# Fitting a minibinder to a Streptomyces GAF and ANTAR domain protein

An alanine-rich helix gives a binder little to hold: methyl groups offer shallow relief and no side-chain hydrogen bonds. Such a helix, flanked by larger hydrophobic and charged residues, formed the site on this target, a GAF and ANTAR domain-containing protein from Streptomyces.

Target sequence: MDAATLSLFTDTPHRQLLCATSDAALRLERLQFGLGEGPCVTAAREGAQVIVGDLRHDLSAWPLFGPCAQEQLTDVGAIYAFPLFSDTGSTLGTADLLCHRPLAPDPDAVEAAALAVRAASGALMRTFRETVVEGSSDLPPWEPEDILDSYWGLTHIAVSATAGALGITDDEALARLRARAFGTGRSLPDVANDVIADPVGWEKDAR

Starting 70-residue minibinder: MRIRDLYELAEEIIEEWRGMSPEDAVKAFTYFLSPDELDEIMEENGFDPREFIEAIVYILFLAARILFDR

Predicted complex (target, then binder):
Amino acid sequence: MDAATLSLFTDTPHRQLLCATSDAALRLERLQFGLGEGPCVTAAREGAQVIVGDLRHDLSAWPLFGPCAQEQLTDVGAIYAFPLFSDTGSTLGTADLLCHRPLAPDPDAVEAAALAVRAASGALMRTFRETVVEGSSDLPPWEPEDILDSYWGLTHIAVSATAGALGITDDEALARLRARAFGTGRSLPDVANDVIADPVGWEKDAR
Amino acid sequence: MRIRDLYELAEEIIEEWRGMSPEDAVKAFTYFLSPDELDEIMEENGFDPREFIEAIVYILFLAARILFDR
């Protein structure tokens, strides 16, 4: 394996990337979030691992992610996505493992990786409980203090502003931002900056 | 505790598992992440929750490299 990521709330408007160990891993996570689909989104939604041993082959489960990944992630050959479970068994987020070359899954190594991810989930949940007991029940310890410098932070602000301005859900607001980004060939943060800078103009365009 | 100190701790833990079979490495990894062992690490190293989360991710990445890169 060449890189790993860890994300919380993966299939939600509140998705947060906790860590990515390489630029390729970061681009993978940004693409899946920007499109709202991909291996980690499927893993989170279904509560089951998703193993893609060769990205050059069948990505037909992801009609937007598949073509985009083949164009934009040419240095990624394999993606193994694992759900992170909370103590109650609900999906907390996902871990992605990626390789630059295609990597046929070894069933024993995949099972071992799934167990390691489950142990990491337990450790993360323990960290949350200790933070909540000491200070505040409302603030997760991983929330960035300089939110405007993060790819996801700008998007979260714009989603909240759009939802508030239009009286819609965060899910619908994110869908509108994604549609604008896709239709204009721009990134989510670039669209988010326009929303923050001109909320009235965004509202007119959202009609 | 600094992020660098967390990464150094993670490297030492993974080095103890170097040369194990994938199966044995995962057994050691899952035991190490048990509540009692985590309490000892937190108490001995005195790091904050954010830095601990980053160390967990780095340990998971190193374990994945051992599992798949044999």
């Amino acid at each position: 394996m060449d890189a790993a990521t860890l994300s919380l709330f993966t299939d939600t408007p509140h998705r947060q990337l906790l860590c990515a160990t390489s630029d390729a891993a970061l681009r993978l996570e940004r693409l899946q979030f920007g499109l709202g689909e991909g291996p980690c989104v499927t893993a989170a939604r279904e509560g089951a691992q998703v193993i893609v041993g060769d990205l050059r082959h069948d990505l037909s489960a992801w009609p937007l992610f598949g073509p985009c990944a083949q164009e934009q992630l040419t240095d990624v050959g394999a993606i193994y996505a694992f759900p992170l479970f909370s103590d109650t068994g609900s999906t907390l987020g996902t871990a992605d493992l990626l390789c630059h070359r295609p990597l046929a899954p070894d069933p024993d190594a995949v099972e071992a990786a799934a167990l390691a991810v489950r142990a990491a989930s337990g450790a993360l949940m323990r960290t949350f409980r200790e933070t909540v007991v000491e200070g505040s029940s409302d603030l997760p310890p991983w929330e960035p203090e300089d939110i405007l410098d993060s790819y996801w932070g700008l998007t979260h602000i714009a989603v909240s502003a759009t939802a508030g301005a239009l009286g819609i859900t965060d899910d619908e607001a994110l869908a509108r931002l994604r549609a604008r980004a896709f239709g204009t060939g721009r990134s989510l943060p670039d669209v988010a900056n326009d929303v923050i800078a001109d909320p009235v103009g965004w509202e007119k365009d959202a009609r | 505790m600094r992020i660098r100190d967390l990464y150094e701790l993670a490297e030492e833990i993974i080095e103890e598992w170097r040369g194990m079979s994938p199966e044995d490495a995962v057994k050691a990894f899952t035991y190490f992440l048990s509540p009692d062992e985590l309490d000892e690490i937190m108490e001995e190293n005195g790091f904050d929750p954010r830095e601990f989360i980053e160390a967990i991710v780095y340990i998971l990445f190193l374990a994945a490299r051992i599992l798949f890169d044999r």

Every structure and binding effect described here was predicted by computation, not measured. A script chose the mutations, all in the binder, and each mutant was compared with the baseline, the best design up to that point.

## 1. Ile53 to Arg, Glu54 to Tyr

Predicted affinity was lower for Ile53 to Arg with Glu54 to Tyr. In the binder's fourth helix, Ile53 had rested against target Leu18 and Leu124, while Glu54 had no consistent partner. The mutant could not be placed reliably, leaving the cause unclear.

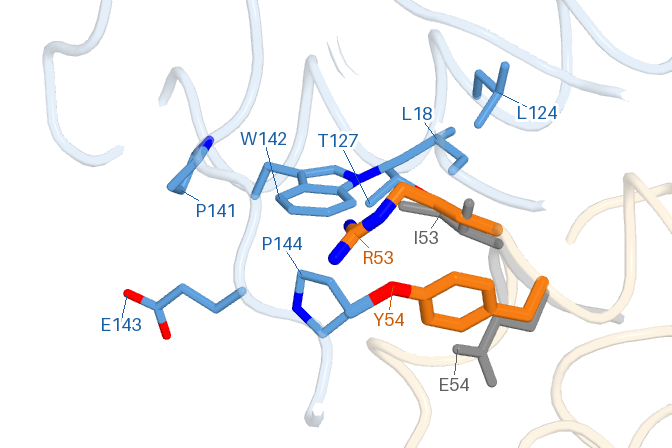
Ile53 to Arg and Glu54 to Tyr near target Leu18 and Leu124, with old side chains gray, new ones orange and target residues blue. Dashes in these pictures mark polar contacts in a single prediction; some don't hold up in repeat predictions, and the text doesn't count them.

## 2. Asp39 to Gln, Phe52 to Met, Ile56 to Lys

The calculation strongly disfavored Asp39 to Gln, Phe52 to Met and Ile56 to Lys together. Asp39 had formed a salt bridge with target Arg126, Phe52 had touched target Thr127, and Ile56 had covered target Ala120 and Ala123. No dependable complex emerged; losing an ion pair and burying a lysine were both plausible costs.

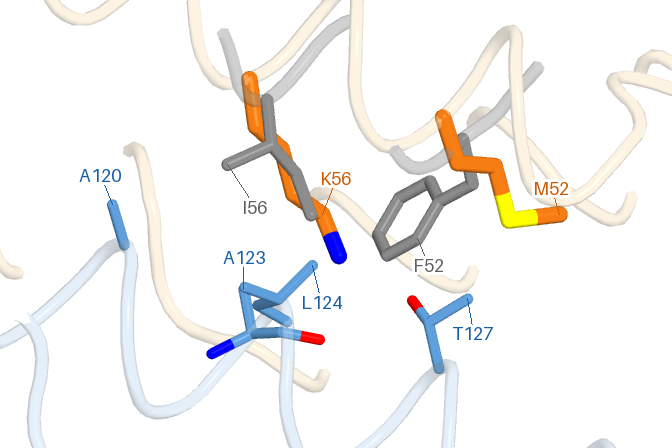
Ile56 to Lys and Phe52 to Met beside target Ala120, Ala123 and Thr127.

## 3. Leu60 to Ile, Leu67 to Phe, Arg70 to Met

Leu60 to Ile, Leu67 to Phe and Arg70 to Met made a mutant inferior by the score. The leucines had lain along the target helix, Leu60 on Ala116 and Val117, Leu67 on Ala112 and Ala113; the binder's Arg70 had no steady contact. The new placement was uncertain, hinting that shape mattered even among hydrophobic residues.

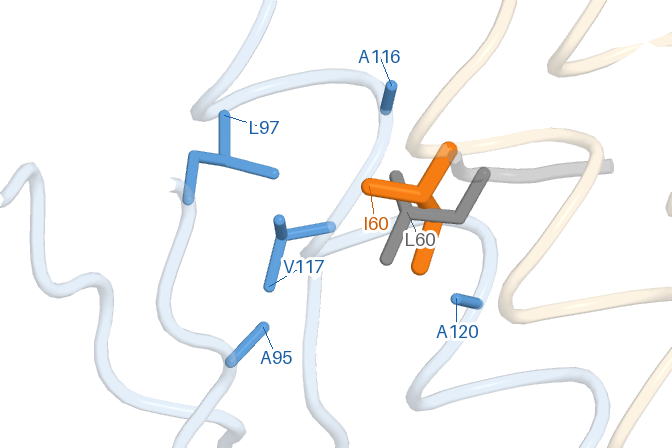
Leu60 to Ile facing target Ala116 and Val117.

## 4. Leu38 to Asp, Ile56 to Val, Asp69 to Phe

With Leu38 to Asp, Ile56 to Val and Asp69 to Phe, predicted affinity was much lower. Leu38 had leaned on target Ala123 and Arg126, and Asp69 had hydrogen-bonded to the backbone of target Met1. Thinner packing at 38 and 56 may have hurt, but the model was too unreliable to say.

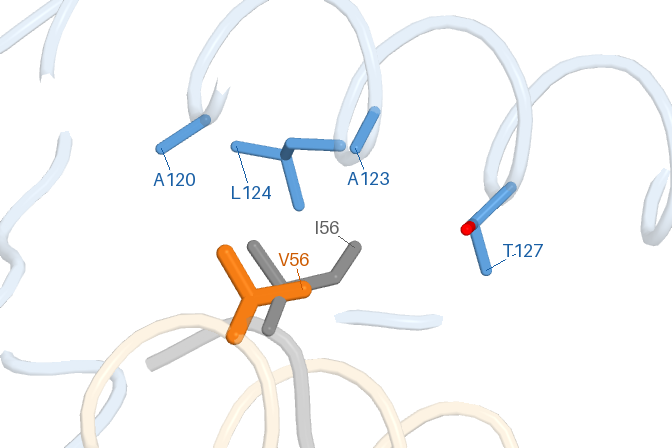
Ile56 to Val near target Ala120 and Ala123.

## 5. Ala64 to Val

Ala64 to Val left predicted affinity essentially unchanged. Alanine had touched target Met1 and Leu97; valine kept only Leu97. Binder Ile56 and Leu60 picked up target Leu124 and Ala120, respectively, perhaps offsetting that loss. The starting design remained the baseline.

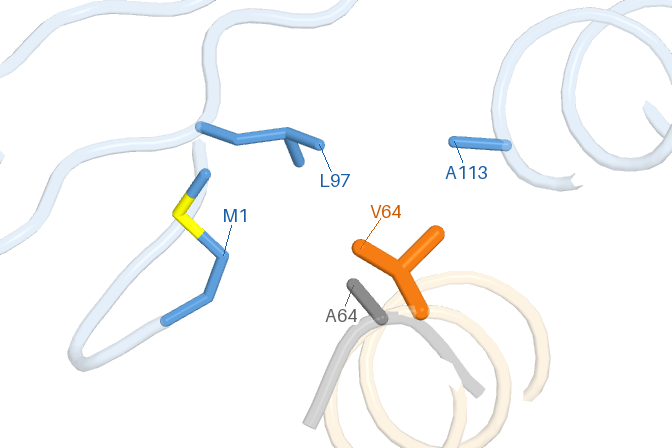
Ala64 to Val beside target Met1 and Leu97.

## 6. Pro22 to Arg, Pro49 to Tyr, Ile53 to Arg

Pro22 to Arg, Pro49 to Tyr and Ile53 to Arg were strongly favored by the calculation, and became the baseline. Neither proline had engaged the target much. Arg22, in the second helix, now formed a salt bridge with target Asp106 and lay across Asp108, Ala109 and Ala112. At the site's other end, Tyr49 packed against target Thr127 and hydrogen-bonded to Glu130 and Glu134.

Arg53 gave up target Leu18 but kept Leu124, added Phe128 and Pro141, and hydrogen-bonded to Thr127 and Thr131. Long side chains with polar tips seemed to suit these mixed edges, though none could be credited alone. Arg53 had also appeared in mutant 1, so context mattered.

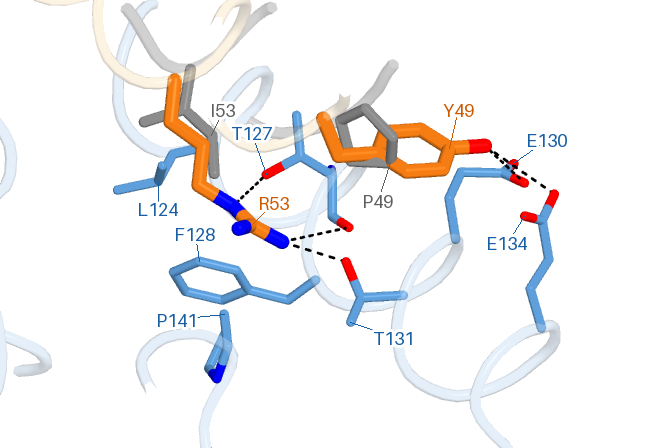
Ile53 to Arg and Pro49 to Tyr with target Leu124, Thr127, Glu130 and Thr131.

## 7. Ala64 to Val

On this baseline, Ala64 to Val was inferior by the score. Valine retained target Met1 and Leu97, but binder Glu54 lost target Cys19 and binder Val57 lost target Thr5. The extra bulk may have shifted the fourth helix.

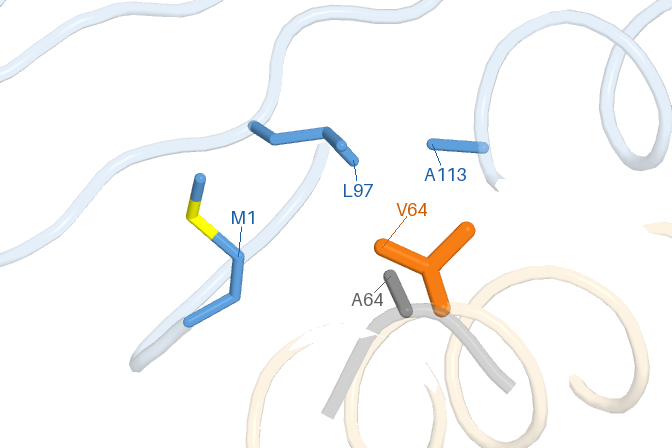
Ala64 to Val near target Met1, Leu97 and Ala113.

## 8. Leu33 to Met, Glu54 to Leu, Phe68 to Pro

Predicted affinity fell sharply with Leu33 to Met, Glu54 to Leu and Phe68 to Pro. Leu33 had covered target Ala120 and Ala123, and Glu54 had touched target Cys19. Phe68 had filled a hydrophobic pocket lined by target Met1, Tyr80, Leu103, Ala109, Val110 and Ala113. No trustworthy complex resulted; proline, small and helix-breaking, was the likeliest cause.

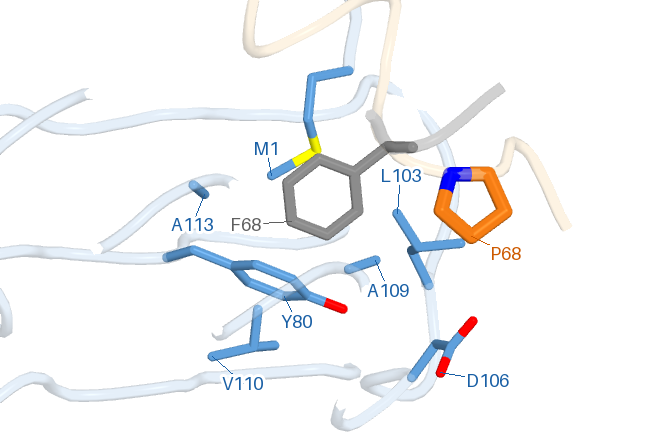
Phe68 to Pro among target Met1, Tyr80, Leu103 and Val110.

## 9. Glu54 to Tyr

Glu54 to Tyr alone was disfavored by the calculation. The side chain traded target Cys19 for Leu18, which did not obviously explain the decline. Tyrosine may therefore have contributed to mutant 1's result too.

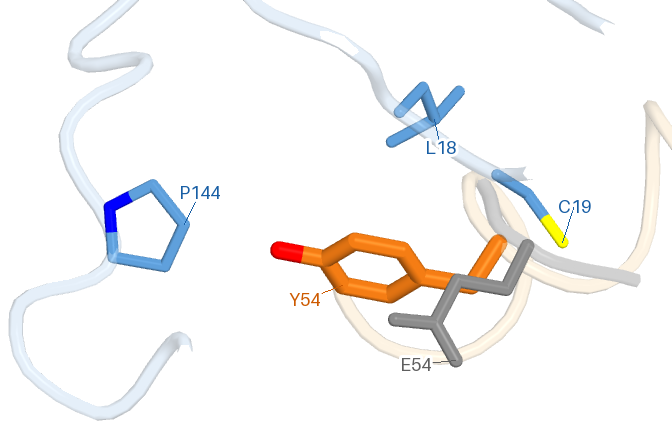
Glu54 to Tyr beside target Leu18 and Cys19.

## 10. Tyr58 to Gln

Tyr58 to Gln lowered predicted affinity. Tyrosine had only grazed target Thr21, and glutamine brushed Cys19 and Thr21. Farther away, binder Pro35 lost target Arg126. These small changes offered no clear explanation.

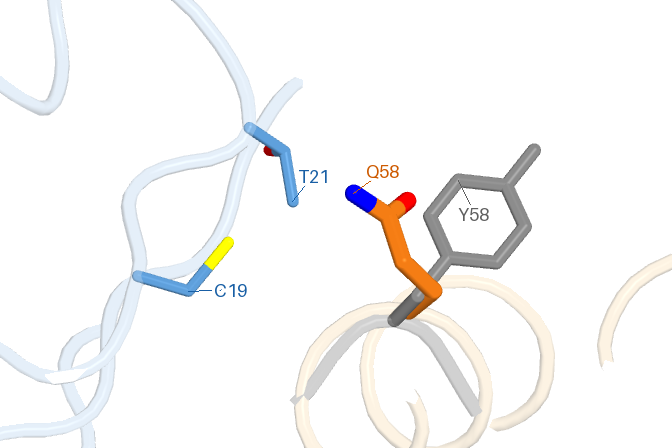
Tyr58 to Gln near target Cys19 and Thr21.

## 11. Thr30 to Leu, Val57 to Ser

The pairing of Thr30 to Leu and Val57 to Ser was far inferior by the score. Thr30 had sat against target Ala119, which leucine only skimmed despite its size. Ser57 kept valine's contacts with target Leu6 and Cys19 but lost Thr5. A poor fit at 30 or a hydroxyl in nonpolar surroundings could have been responsible.

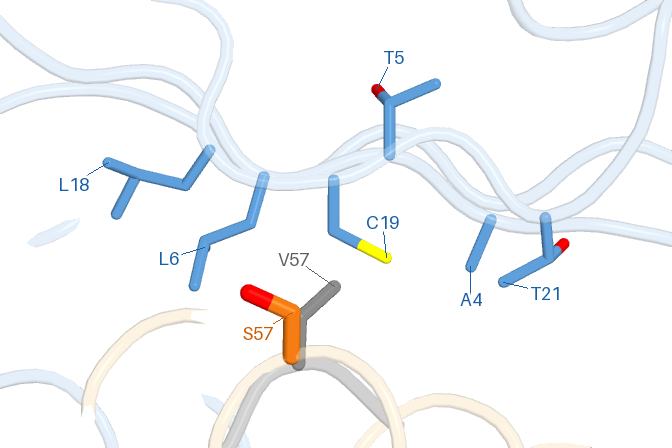
Val57 to Ser facing target Thr5, Leu6 and Cys19.

## 12. Leu60 to Asp

Leu60 to Asp was heavily disfavored by the calculation. Leucine had covered target Ala116 and Val117 in the middle of the interface, and the mutant found no convincing placement. That hydrophobic surface probably could not compensate a carboxylate for losing its water.

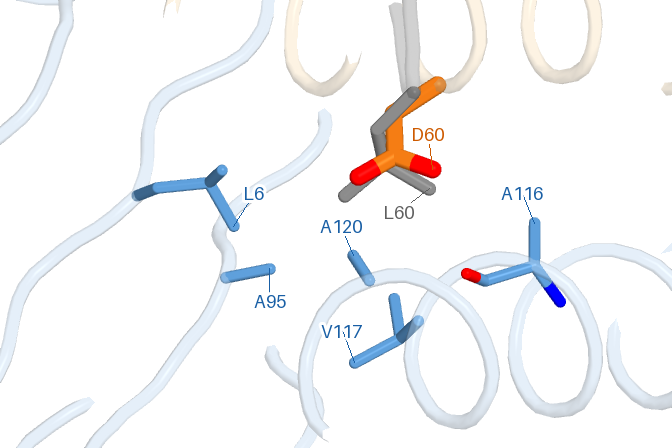
Leu60 to Asp opposite target Ala116, Val117 and Ala120.

## 13. Phe29 to Trp, Leu38 to Arg, Arg65 to Tyr

Combining Phe29 to Trp, Leu38 to Arg and Arg65 to Tyr gave much lower predicted affinity. Phe29 had lain over target Ala116 and Ala119, Leu38 against Ala123, and Arg65 at the fringe of Met1. The modelled complex was doubtful. Tryptophan may have been too large, or Arg38 repelled by target Arg126.

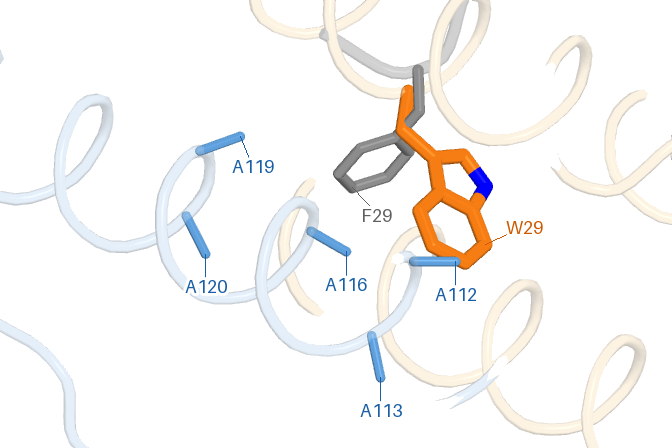
Phe29 to Trp over target Ala116 and Ala119.

## 14. Val57 to Gly, Ala64 to Val

Val57 to Gly with Ala64 to Val was far superior by the score and became the baseline. Gly57 kept only faint contact with target Leu6 and Cys19, while Val64 still met Met1 and Leu97. Binder Arg50 gained target Thr131 and binder Leu60 gained Ala120, though some other contacts were lost.

Val64 alone had been inferior on the same baseline, so glycine made the difference, by itself or in partnership. Removing a side chain may have let the helix settle and accommodate the valine.

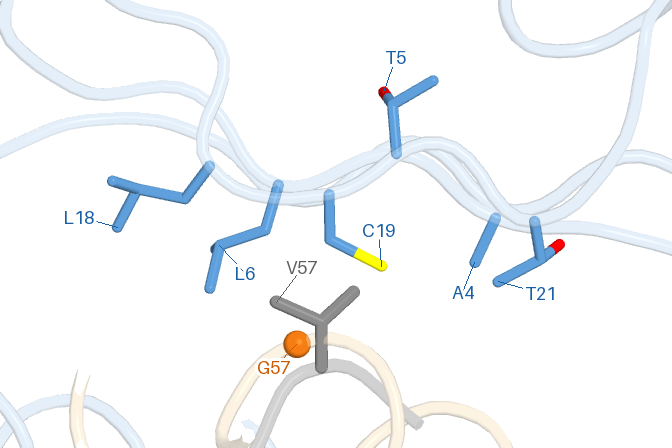
Val57 to Gly beside target Thr5, Leu6 and Cys19.

## 15. Arg22 to Ala, Phe68 to Tyr

Arg22 to Ala plus Phe68 to Tyr drove predicted affinity far lower. Ala22 lost the salt bridge to target Asp106 and scarcely reached Ala112. Tyr68 lost target Tyr80 and Ala113, perhaps because its hydroxyl fitted the nonpolar pocket poorly. The two costs could not be separated.

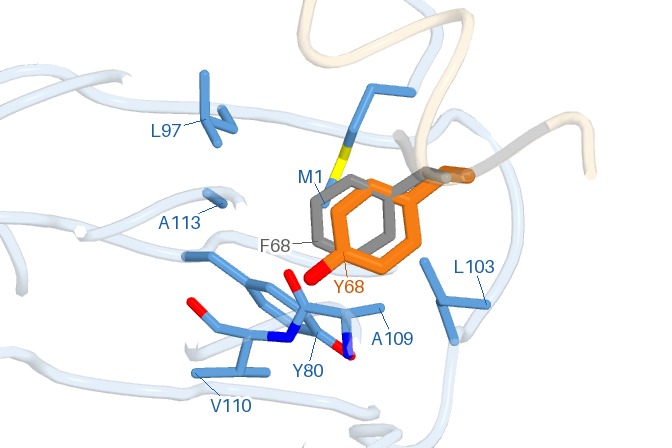
Phe68 to Tyr among target Met1, Tyr80, Leu103 and Ala113.

## 16. Tyr49 to Glu, Arg50 to Glu, Leu60 to Tyr

Tyr49 to Glu, Arg50 to Glu and Leu60 to Tyr were together strongly disfavored by the calculation. Glu49 lost target Glu130 and just brushed Thr127, while Glu50 lost Thr131. Tyr60 left target Ala116 and reached Ala95 and Leu97. Added negative charge near an acidic edge and crowding at the center were both plausible causes.

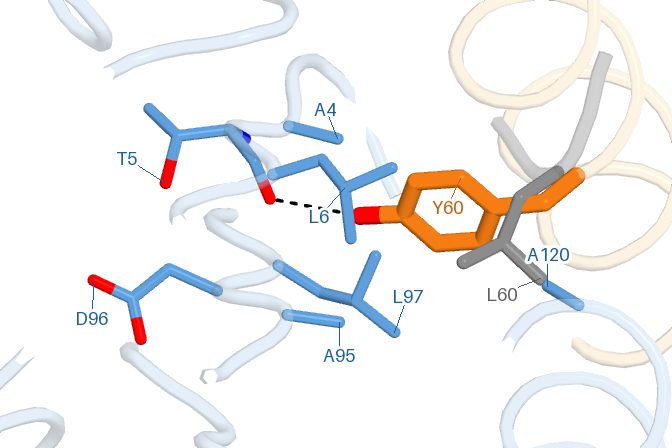
Leu60 to Tyr near target Ala95, Leu97 and Ala120.

## 17. Met42 to Arg

Predicted affinity was higher with Met42 to Arg, which was carried forward. Neither side chain, in the third helix, held a steady target contact. Binder Leu33 gained a backbone hydrogen bond to target Arg126, and binder Asp39 packed against that arginine. The benefit was presumably indirect, possibly from easing repulsion between binder Glu43 and target Glu130, now close together.

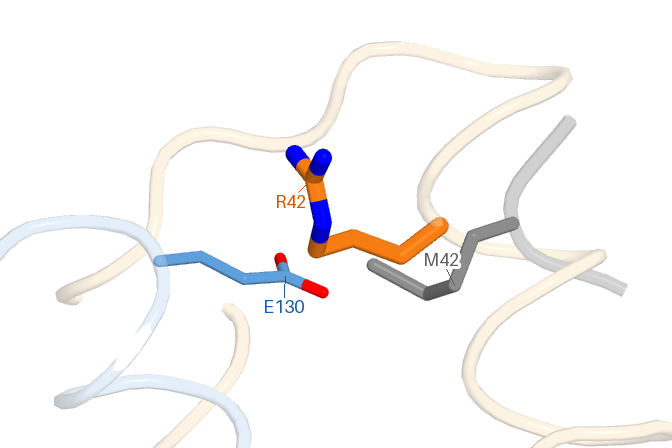
Met42 to Arg with target Glu130.

## What the target wants

Mutant 17 was the best design overall, far superior to the start by the score, with a confidently predicted interface. It carried Arg22, Arg42, Tyr49, Arg53, Gly57 and Val64.

Final sequence: MRIRDLYELAEEIIEEWRGMSREDAVKAFTYFLSPDELDEIREENGFDYREFREAIGYILFLAVRILFDR

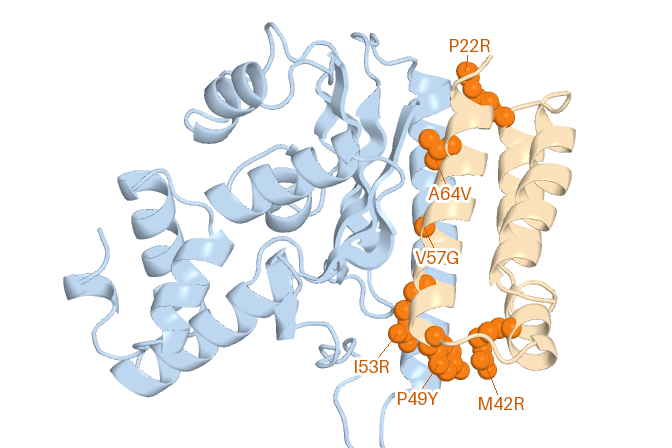
The final complex, with the target pale blue, the binder pale orange and side chains changed from the start as orange spheres.

The predictions favored a closely fitted hydrophobic center: binder Phe29, Leu33, Ile56 and Leu60 over the target's alanine-rich helix, with Phe68 in the pocket by target Tyr80. Binder Val64 was favored only alongside Gly57.

At the edges they favored complementary polar groups: binder Arg22 with target Asp106, Asp39 with Arg126, Tyr49 with Glu130, Arg50 with Asp146, and Arg53 with Thr127, Thr131 and Glu143. Binder Arg42 helped without steady contact.

The clearest things to avoid were aspartate at binder position 60, tyrosine at 54 and glutamine at 58. Extra bulk or charge in the center, acids at 49 and 50, and replacements for Phe68 also looked unfavorable, though that evidence came from combined mutations.